Client: What surface does the binder cover on this target, a putative RNase H-like HicB family nuclease from Pseudomonadota?

The target sequence is MRYPIAIELGDEEHCYGVVVPDLPGCFSSGDSIDDAITNAHEAVMLHLESYLDQGLAFPKPLPIDEHRKNPEFDGWVWAMVSVDLSQLDDNVERVNITVPKRVLRVIDEGAKRAGENRSSFLAKAGLDAARVALEAAIK

The starting 66-residue minibinder is SLQKMIRKLRKLVKIMRRVKKSKPPKKYILEQMEWFEEQMALLNDEDYQKMLKEYNKEMKEVMKGL

Folding the sequences together gives this model.
Amino acid sequence: MRYPIAIELGDEEHCYGVVVPDLPGCFSSGDSIDDAITNAHEAVMLHLESYLDQGLAFPKPLPIDEHRKNPEFDGWVWAMVSVDLSQLDDNVERVNITVPKRVLRVIDEGAKRAGENRSSFLAKAGLDAARVALEAAIK
Amino acid sequence: SLQKMIRKLRKLVKIMRRVKKSKPPKKYILEQMEWFEEQMALLNDEDYQKMLKEYNKEMKEVMKGL
């Protein structure tokens, strides 16, 4: 998943500023364009963690071409930050669940065929299902 | 998860303080402050008061620049 970022060029007195148009309240800065992109990735990850923590759907990123229509960004530089969902949780929470034995065998065989352990497989499958459900509620 | 949220909010305050060195339009700074305050409101009363003190202390200079 990728979010466009708008980078305001710096000058002798100011560093680069970064706006993430699809994530209200998400801003960062940097001492160069490369630094601004790196720092923007961190800011985006922190913002999305807040959505996960609250059980909210991630804001859908619009194409850069849509955001460029806003004259406020005239003269700004555009880039994309890529988000890997596996990077969003730097704390693992231990949970206990009850699963019928027959269902658990199917889950474990599916995890094995996917090259994943049980926990990783369940977390990915549950996140995918939750995402679909949240998108349907928005429509 | 409360410890995770407090750690996240402290990182965000650091980012907000650094943004002072850039020139984003004022509306984006205000949106960031509003969003941060919404995150603080998710804390219990004791942790909210602690975070509010840190926020006000660190943001004092940023708010003067607005």
């Amino acid at each position: 998943m990728r979010y466009p970022i708008a980078i305001e060029l710096g000058d002798e007195e100011h560093c680069y500023g970064v706006v993430v148009p699809d994530l209200p309240g998400c801003f960062s800065s940097g001492d160069s364009i490369d630094d601004a992109i790196t720092n923007a990735h961190e800011a985006v990850m922190l913002h999305l963690e807040s959505y996960l923590d609250q059980g909210l759907a991630f804001p859908k990123p619009l194409p850069i071409d849509e955001h460029r229509k806003n004259p406020e960004f005239d003269g700004w530089v555009w880039a994309m930050v890529s988000v890997d969902l596996s990077q969003l949780d730097d704390n693992v929470e231990r949970v206990n669940i009850t699963v019928p034995k027959r269902v658990l065998r199917v889950i474990d065989e599916g995890a094995k065929r996917a090259g994943e352990n049980r926990s990783s497989f369940l977390a990915k499958a549950g996140l995918d299902a939750a995402r679909v459900a949240l998108e349907a509620a928005i429509k | 998860s409360l410890q995770k949220m407090i750690r996240k909010l402290r990182k965000l305050v650091k980012i907000m303080r650094r943004v002072k060195k850039s020139k984003p339009p004022k509306k984006y700074i205000l949106e960031q402050m509003e969003w941060f305050e919404e995150q603080m409101a998710l804390l219990n009363d004791e942790d909210y008061q602690k975070m509010l003190k840190e926020y006000n202390k660190e943001m004092k200079e940023v708010m003067k620049g607005l």

Consultant: Two binder helices and their connecting loop cover a target helix, neighbouring strands and several acidic loops. Every structure and binding effect here is a computed estimate, not a measurement.

Client: With the best design so far as the baseline, is the first trial, S22R with Q32M, a downgrade?

Consultant: Yes, a predicted downgrade. Binder S22 rests against target C15, while binder Q32 packs on target G25 and F27 and hydrogen-bonds to the F27 backbone. Methionine cannot keep that bond, but the variant has no reliable pose, so the cause is unclear.

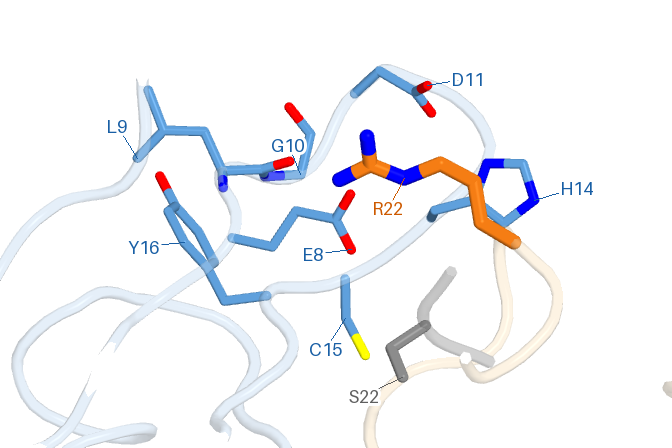
S22R near target H14 and C15, laid onto the earlier pose, with the old side chain gray, the new orange and target residues blue. Throughout, dashed lines are the polar contacts of just the one model drawn; the discussion ignores those that don't recur across predictions.

Client: Do R17Y and S22R make the association less stable?

Consultant: No, predicted stability is about the same. Binder position 17 makes no lasting contact either way. The pose shifts, and R22 hydrogen-bonds to the backbone of target D11 and lies along E13, H14 and C15. Binder K21 loses its backbone bond to target C15, perhaps offsetting that.

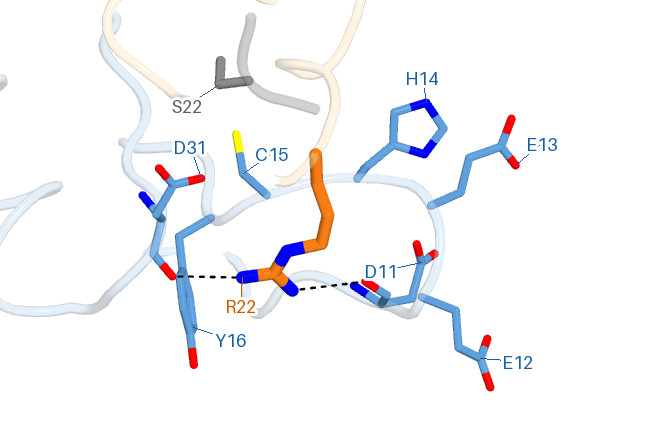
S22R near target D11 to Y16, with the old binder laid onto the new pose.

Client: With V19T and W35L, is the complex more or less stable?

Consultant: Much less stable, by prediction, with no dependable pose. Binder V19 packs on target F27 and S28, and W35 on target H47 and S50, hydrogen-bonding to H47. Making one more polar and the other smaller plausibly erodes that packing.

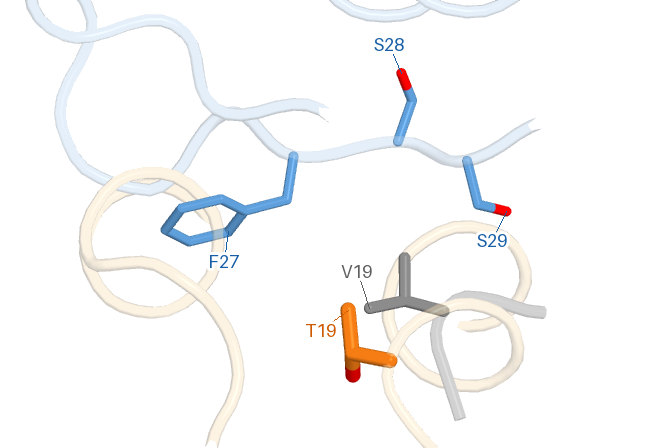
V19T beside target F27, S28 and S29, laid onto the earlier pose.

Client: Is the K8Y, K21N, Y28F variant going to bind worse?

Consultant: Yes, it is expected to, and its placement is uncertain. Tyrosine cannot replace binder K8's salt bridge to target D53, and phenylalanine lacks the hydroxyl binder Y28 offers target E72. Binder K21 bonds through its backbone, which asparagine could preserve.

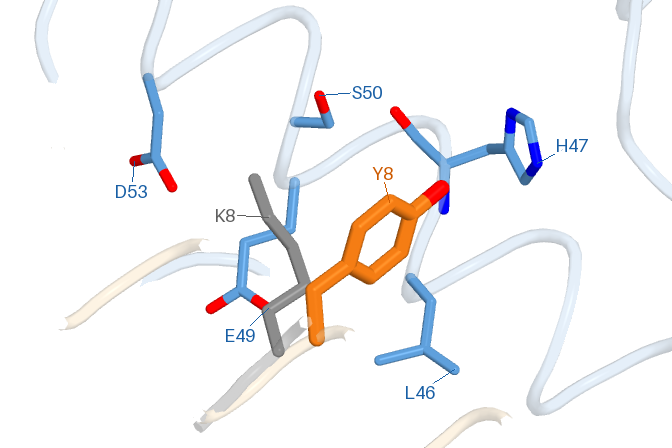
K8Y beside target L46, E49, S50 and D53.

Client: Would K4E, K8R and Y28W strengthen the grip?

Consultant: No, the modelled grip weakens greatly, leaving no trustworthy pose. K4E puts a negative charge where lysine pairs with target D89. K8R keeps its charge, while Y28W may crowd target V19 and F27. Any could contribute.

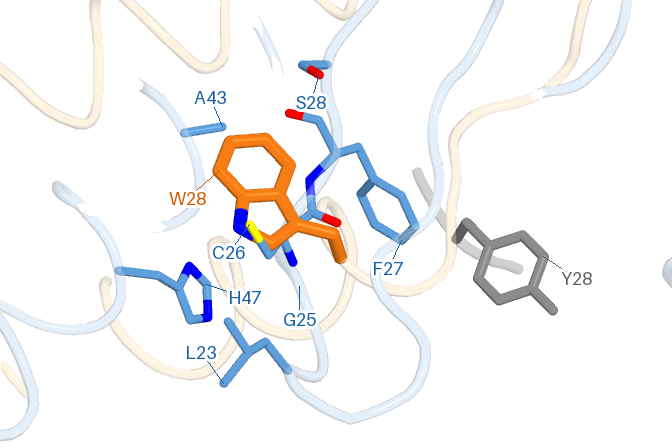
Y28W near target G25, F27 and S28, laid onto the earlier pose.

Client: Is L12M with E31K better, worse or the same?

Consultant: Far worse, according to the prediction. Binder L12 packs on target L46, and binder E31 only grazes target P24 and G25. Without a credible new pose, the contacts don't explain the drop.

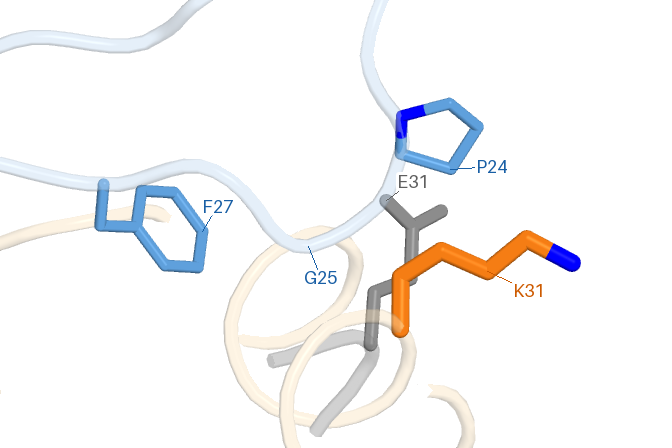
E31K near target P24, G25 and F27.

Client: Should R17Y, E31Q and Q32M together count as a downgrade?

Consultant: No, a large predicted upgrade, and all three enter the baseline. Binder Q31 now packs on target F27, as does M32, which gives up glutamine's backbone bond. Uncharged side chains probably suit that aromatic ring. Binder Y17 stays out of contact, while K11 and K14 gain salt bridges to target E49 and E42. No edit earns sole credit, and Q32M also appears in the unsuccessful first trial.

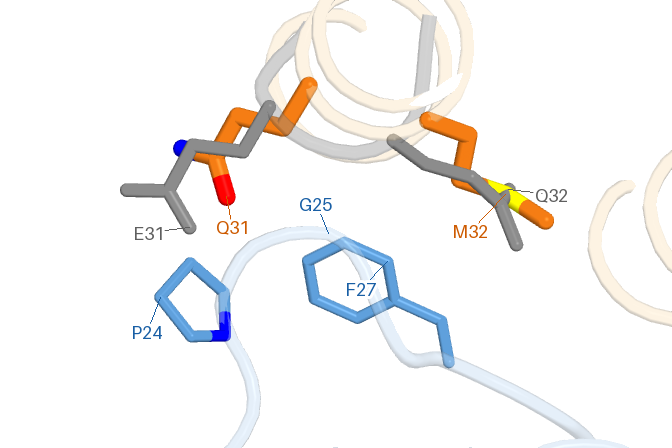
Q32M and E31Q beside target P24, G25 and F27.

Client: Do L12V, K14R and Q31E destabilize the association?

Consultant: Yes, computed stability falls. Each keeps its contact, with target L46, E42 and F27 respectively, but binder K8 and K11 lose touch with target E49. Returning a charge beside target F27 may cost something, though it isn't tested alone.

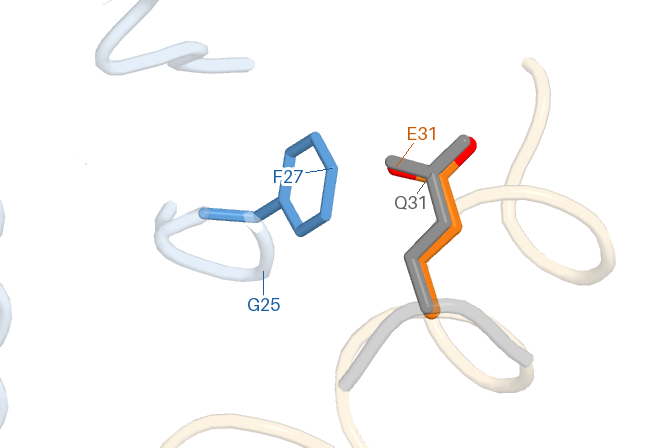
Q31E beside target G25 and F27.

Client: If S22R and P24N go in, is the complex more or less stable?

Consultant: More stable in the prediction, so both join the baseline. Binder S22 only skims the target, whereas R22 forms a salt bridge with target E8, packs on G17 and hydrogen-bonds to the backbones of V18 and S28. Binder position 24 makes no lasting contact, but removing proline may let the loop adjust. Given its earlier showings, arginine apparently depends on its surroundings.

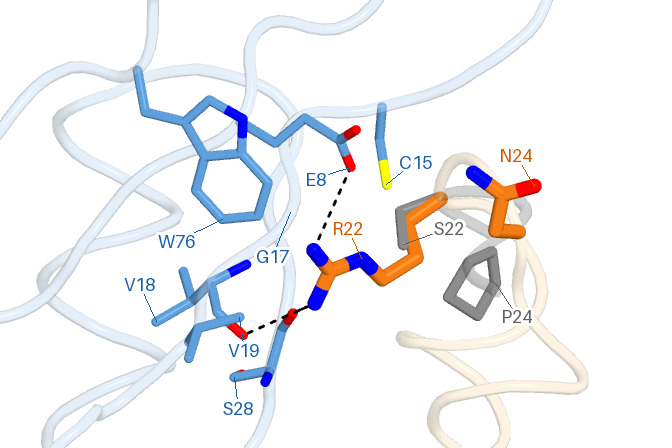
S22R and P24N near target E8, G17, V18 and S28.

Client: Will K11Y with R22L bind worse?

Consultant: Yes, predicted binding is far worse. Binder Y11 still packs on target L46 but loses the salt bridge to D90. Binder L22 packs on target C15, G17 and S29, yet has neither arginine's charge nor its hydrogen-bond donors. Packing seems a poor substitute here.

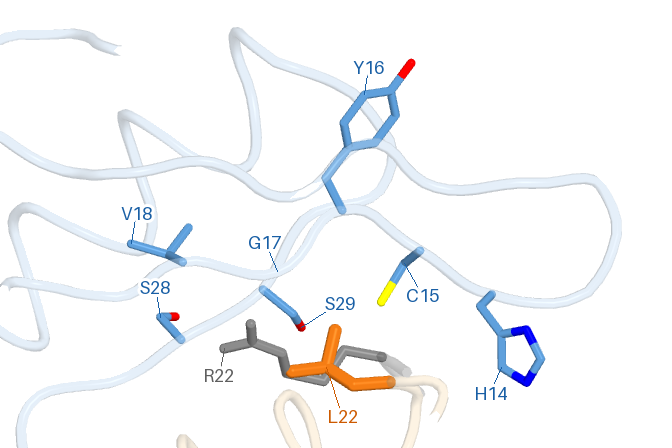
R22L near target C15, G17 and S29.

Client: Would M32L and W35D tighten the hold?

Consultant: No, they are expected to loosen it greatly. Binder L32 still packs on target F27, but D35 abandons tryptophan's contacts with target H47 and S50 and merely brushes P24 and G25. Losing the broad ring is the likelier cause.

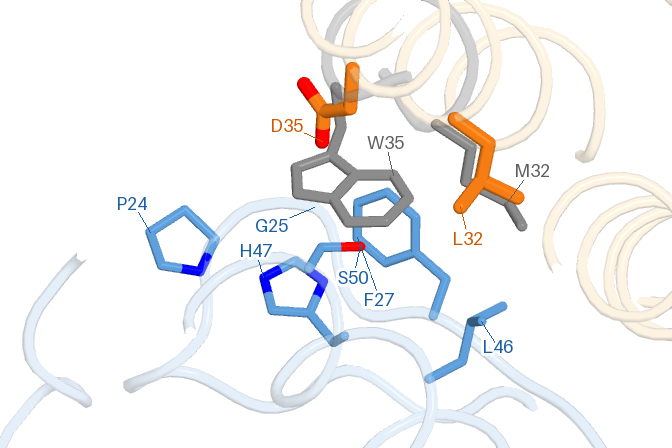
W35D and M32L near target F27, H47 and S50.

Client: How does L12I with Q39M compare with the baseline?

Consultant: It is predicted to be worse. Binder I12 keeps the packing on target L46, while M39 loses glutamine's hydrogen bond to target Q54 and makes only glancing contact. That suggests this spot prefers a polar partner.

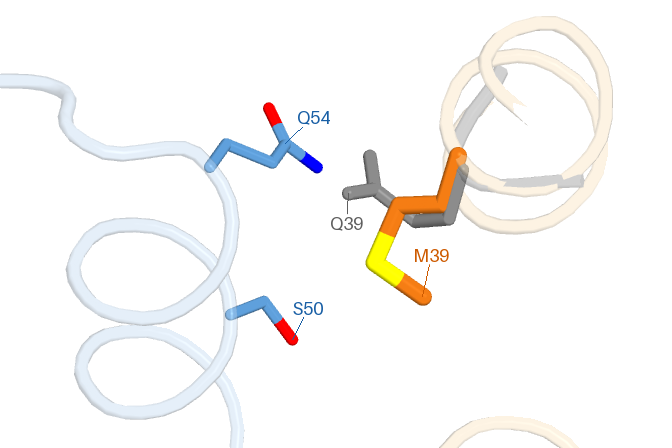
Q39M beside target S50 and Q54.

Client: Is R22E, Q31E and M32Q a step down?

Consultant: Yes, a large predicted one, with no reliable pose. R22E puts an acid where arginine pairs with target E8, inviting repulsion, and the other edits restore the starting residues beside target F27. Their shares can't be separated.

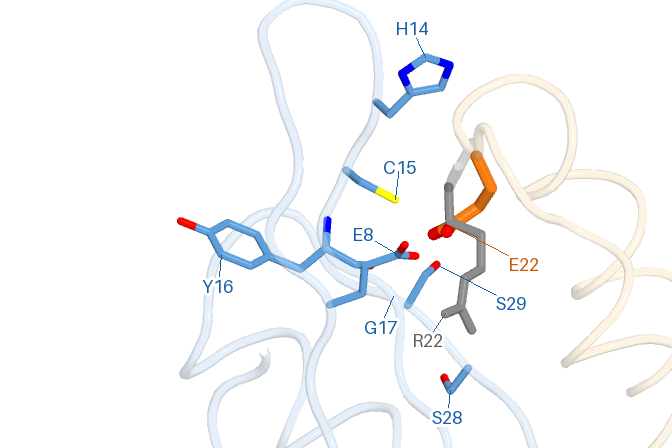
R22E near target E8, G17 and S28, laid onto the earlier pose.

Client: Do K11V and K21L reduce stability?

Consultant: No, modelled stability barely changes. Binder V11 trades target L46 and D90 for packing on E42, while binder K4 picks up the D90 salt bridge. Binder L21 keeps the bond to target C15, which involves only backbone atoms.

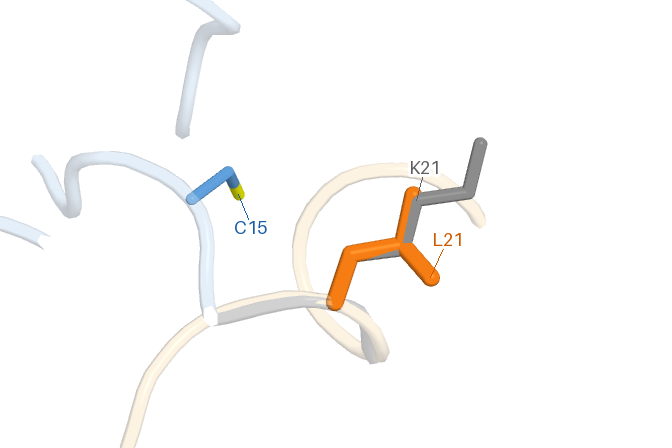
K21L beside target C15.

Client: Would K4R and L42S leave the complex more or less stable?

Consultant: About equally stable, by prediction. Binder R4 keeps the salt bridge to target D53 and adds one to E49, while S42 loses leucine's packing on target Q54. These may cancel, or both may matter little.

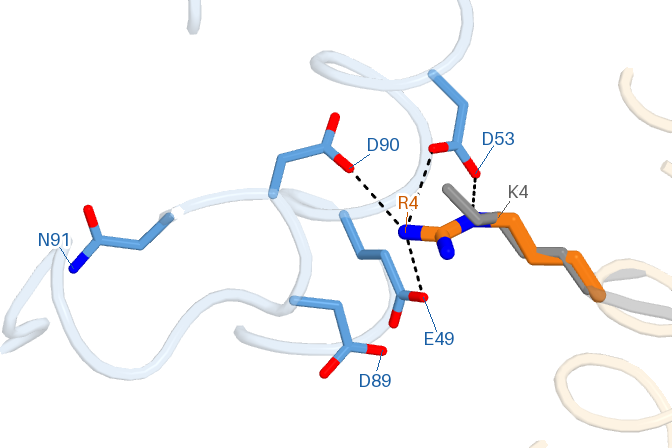
K4R near target E49, D53 and D90.

Client: Is K21S with K23Y going to bind worse?

Consultant: Yes, far worse in the prediction. Binder S21 retains the backbone bond to target C15. Binder K23 lies along target E8, G10, D11 and H14 and hydrogen-bonds to the L9 backbone, but tyrosine keeps only H14. Binder R22 also loses its bonds to the target backbone, so the loop's contacts appear interdependent.

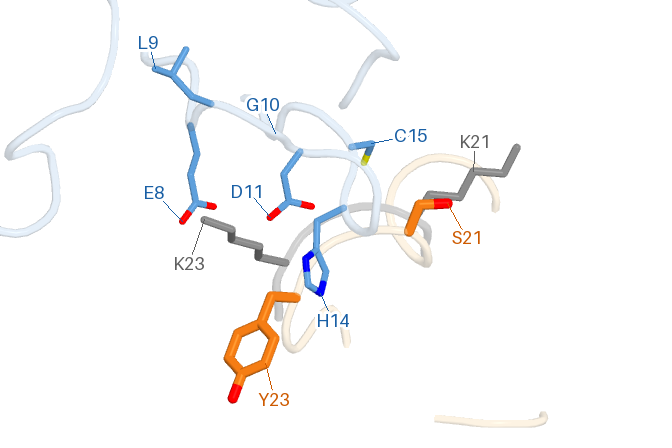
K23Y and K21S near target E8, D11, H14 and C15.

Client: Which design comes out best overall?

Consultant: The one carrying R17Y, S22R, P24N, E31Q and Q32M, predicted to bind far better than the start, with a confidently modelled interface.

Its sequence is SLQKMIRKLRKLVKIMYRVKKRKNPKKYILQMMEWFEEQMALLNDEDYQKMLKEYNKEMKEVMKGL

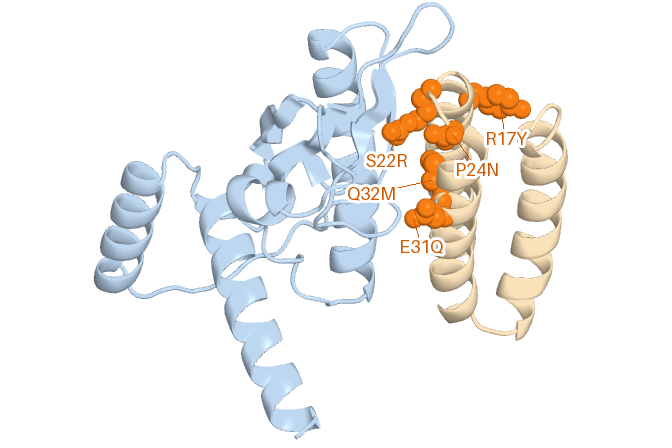
The whole final complex, target pale blue and binder pale orange, with side chains that differ from the start as orange spheres.

Client: What does this target want from a binder?

Consultant: The predictions favor a largely nonpolar centre with positive charges around it, though the edits come in groups, so individual preferences are inferred. Target F27 suits uncharged Q31 and M32 on the binder, alongside Y28. Binder W35 supplies a broad ring for target H47 and S50, while L12, I15 and V19 cover target L46, A43 and S28.

Around that centre, binder R22 and K23 provide long, positive hydrogen-bond donors for the target's E8 region and exposed backbone. Binder K4 and K8 meet target D53, and binder Q39 hydrogen-bonds to target Q54. Binder positions 11, 21 and 42 tolerate some change.

The predictions argue against acids facing the target's acidic patches, charges beside its F27, shrinking binder W35, and replacing binder R22, K23 or Q39 with side chains that mainly pack.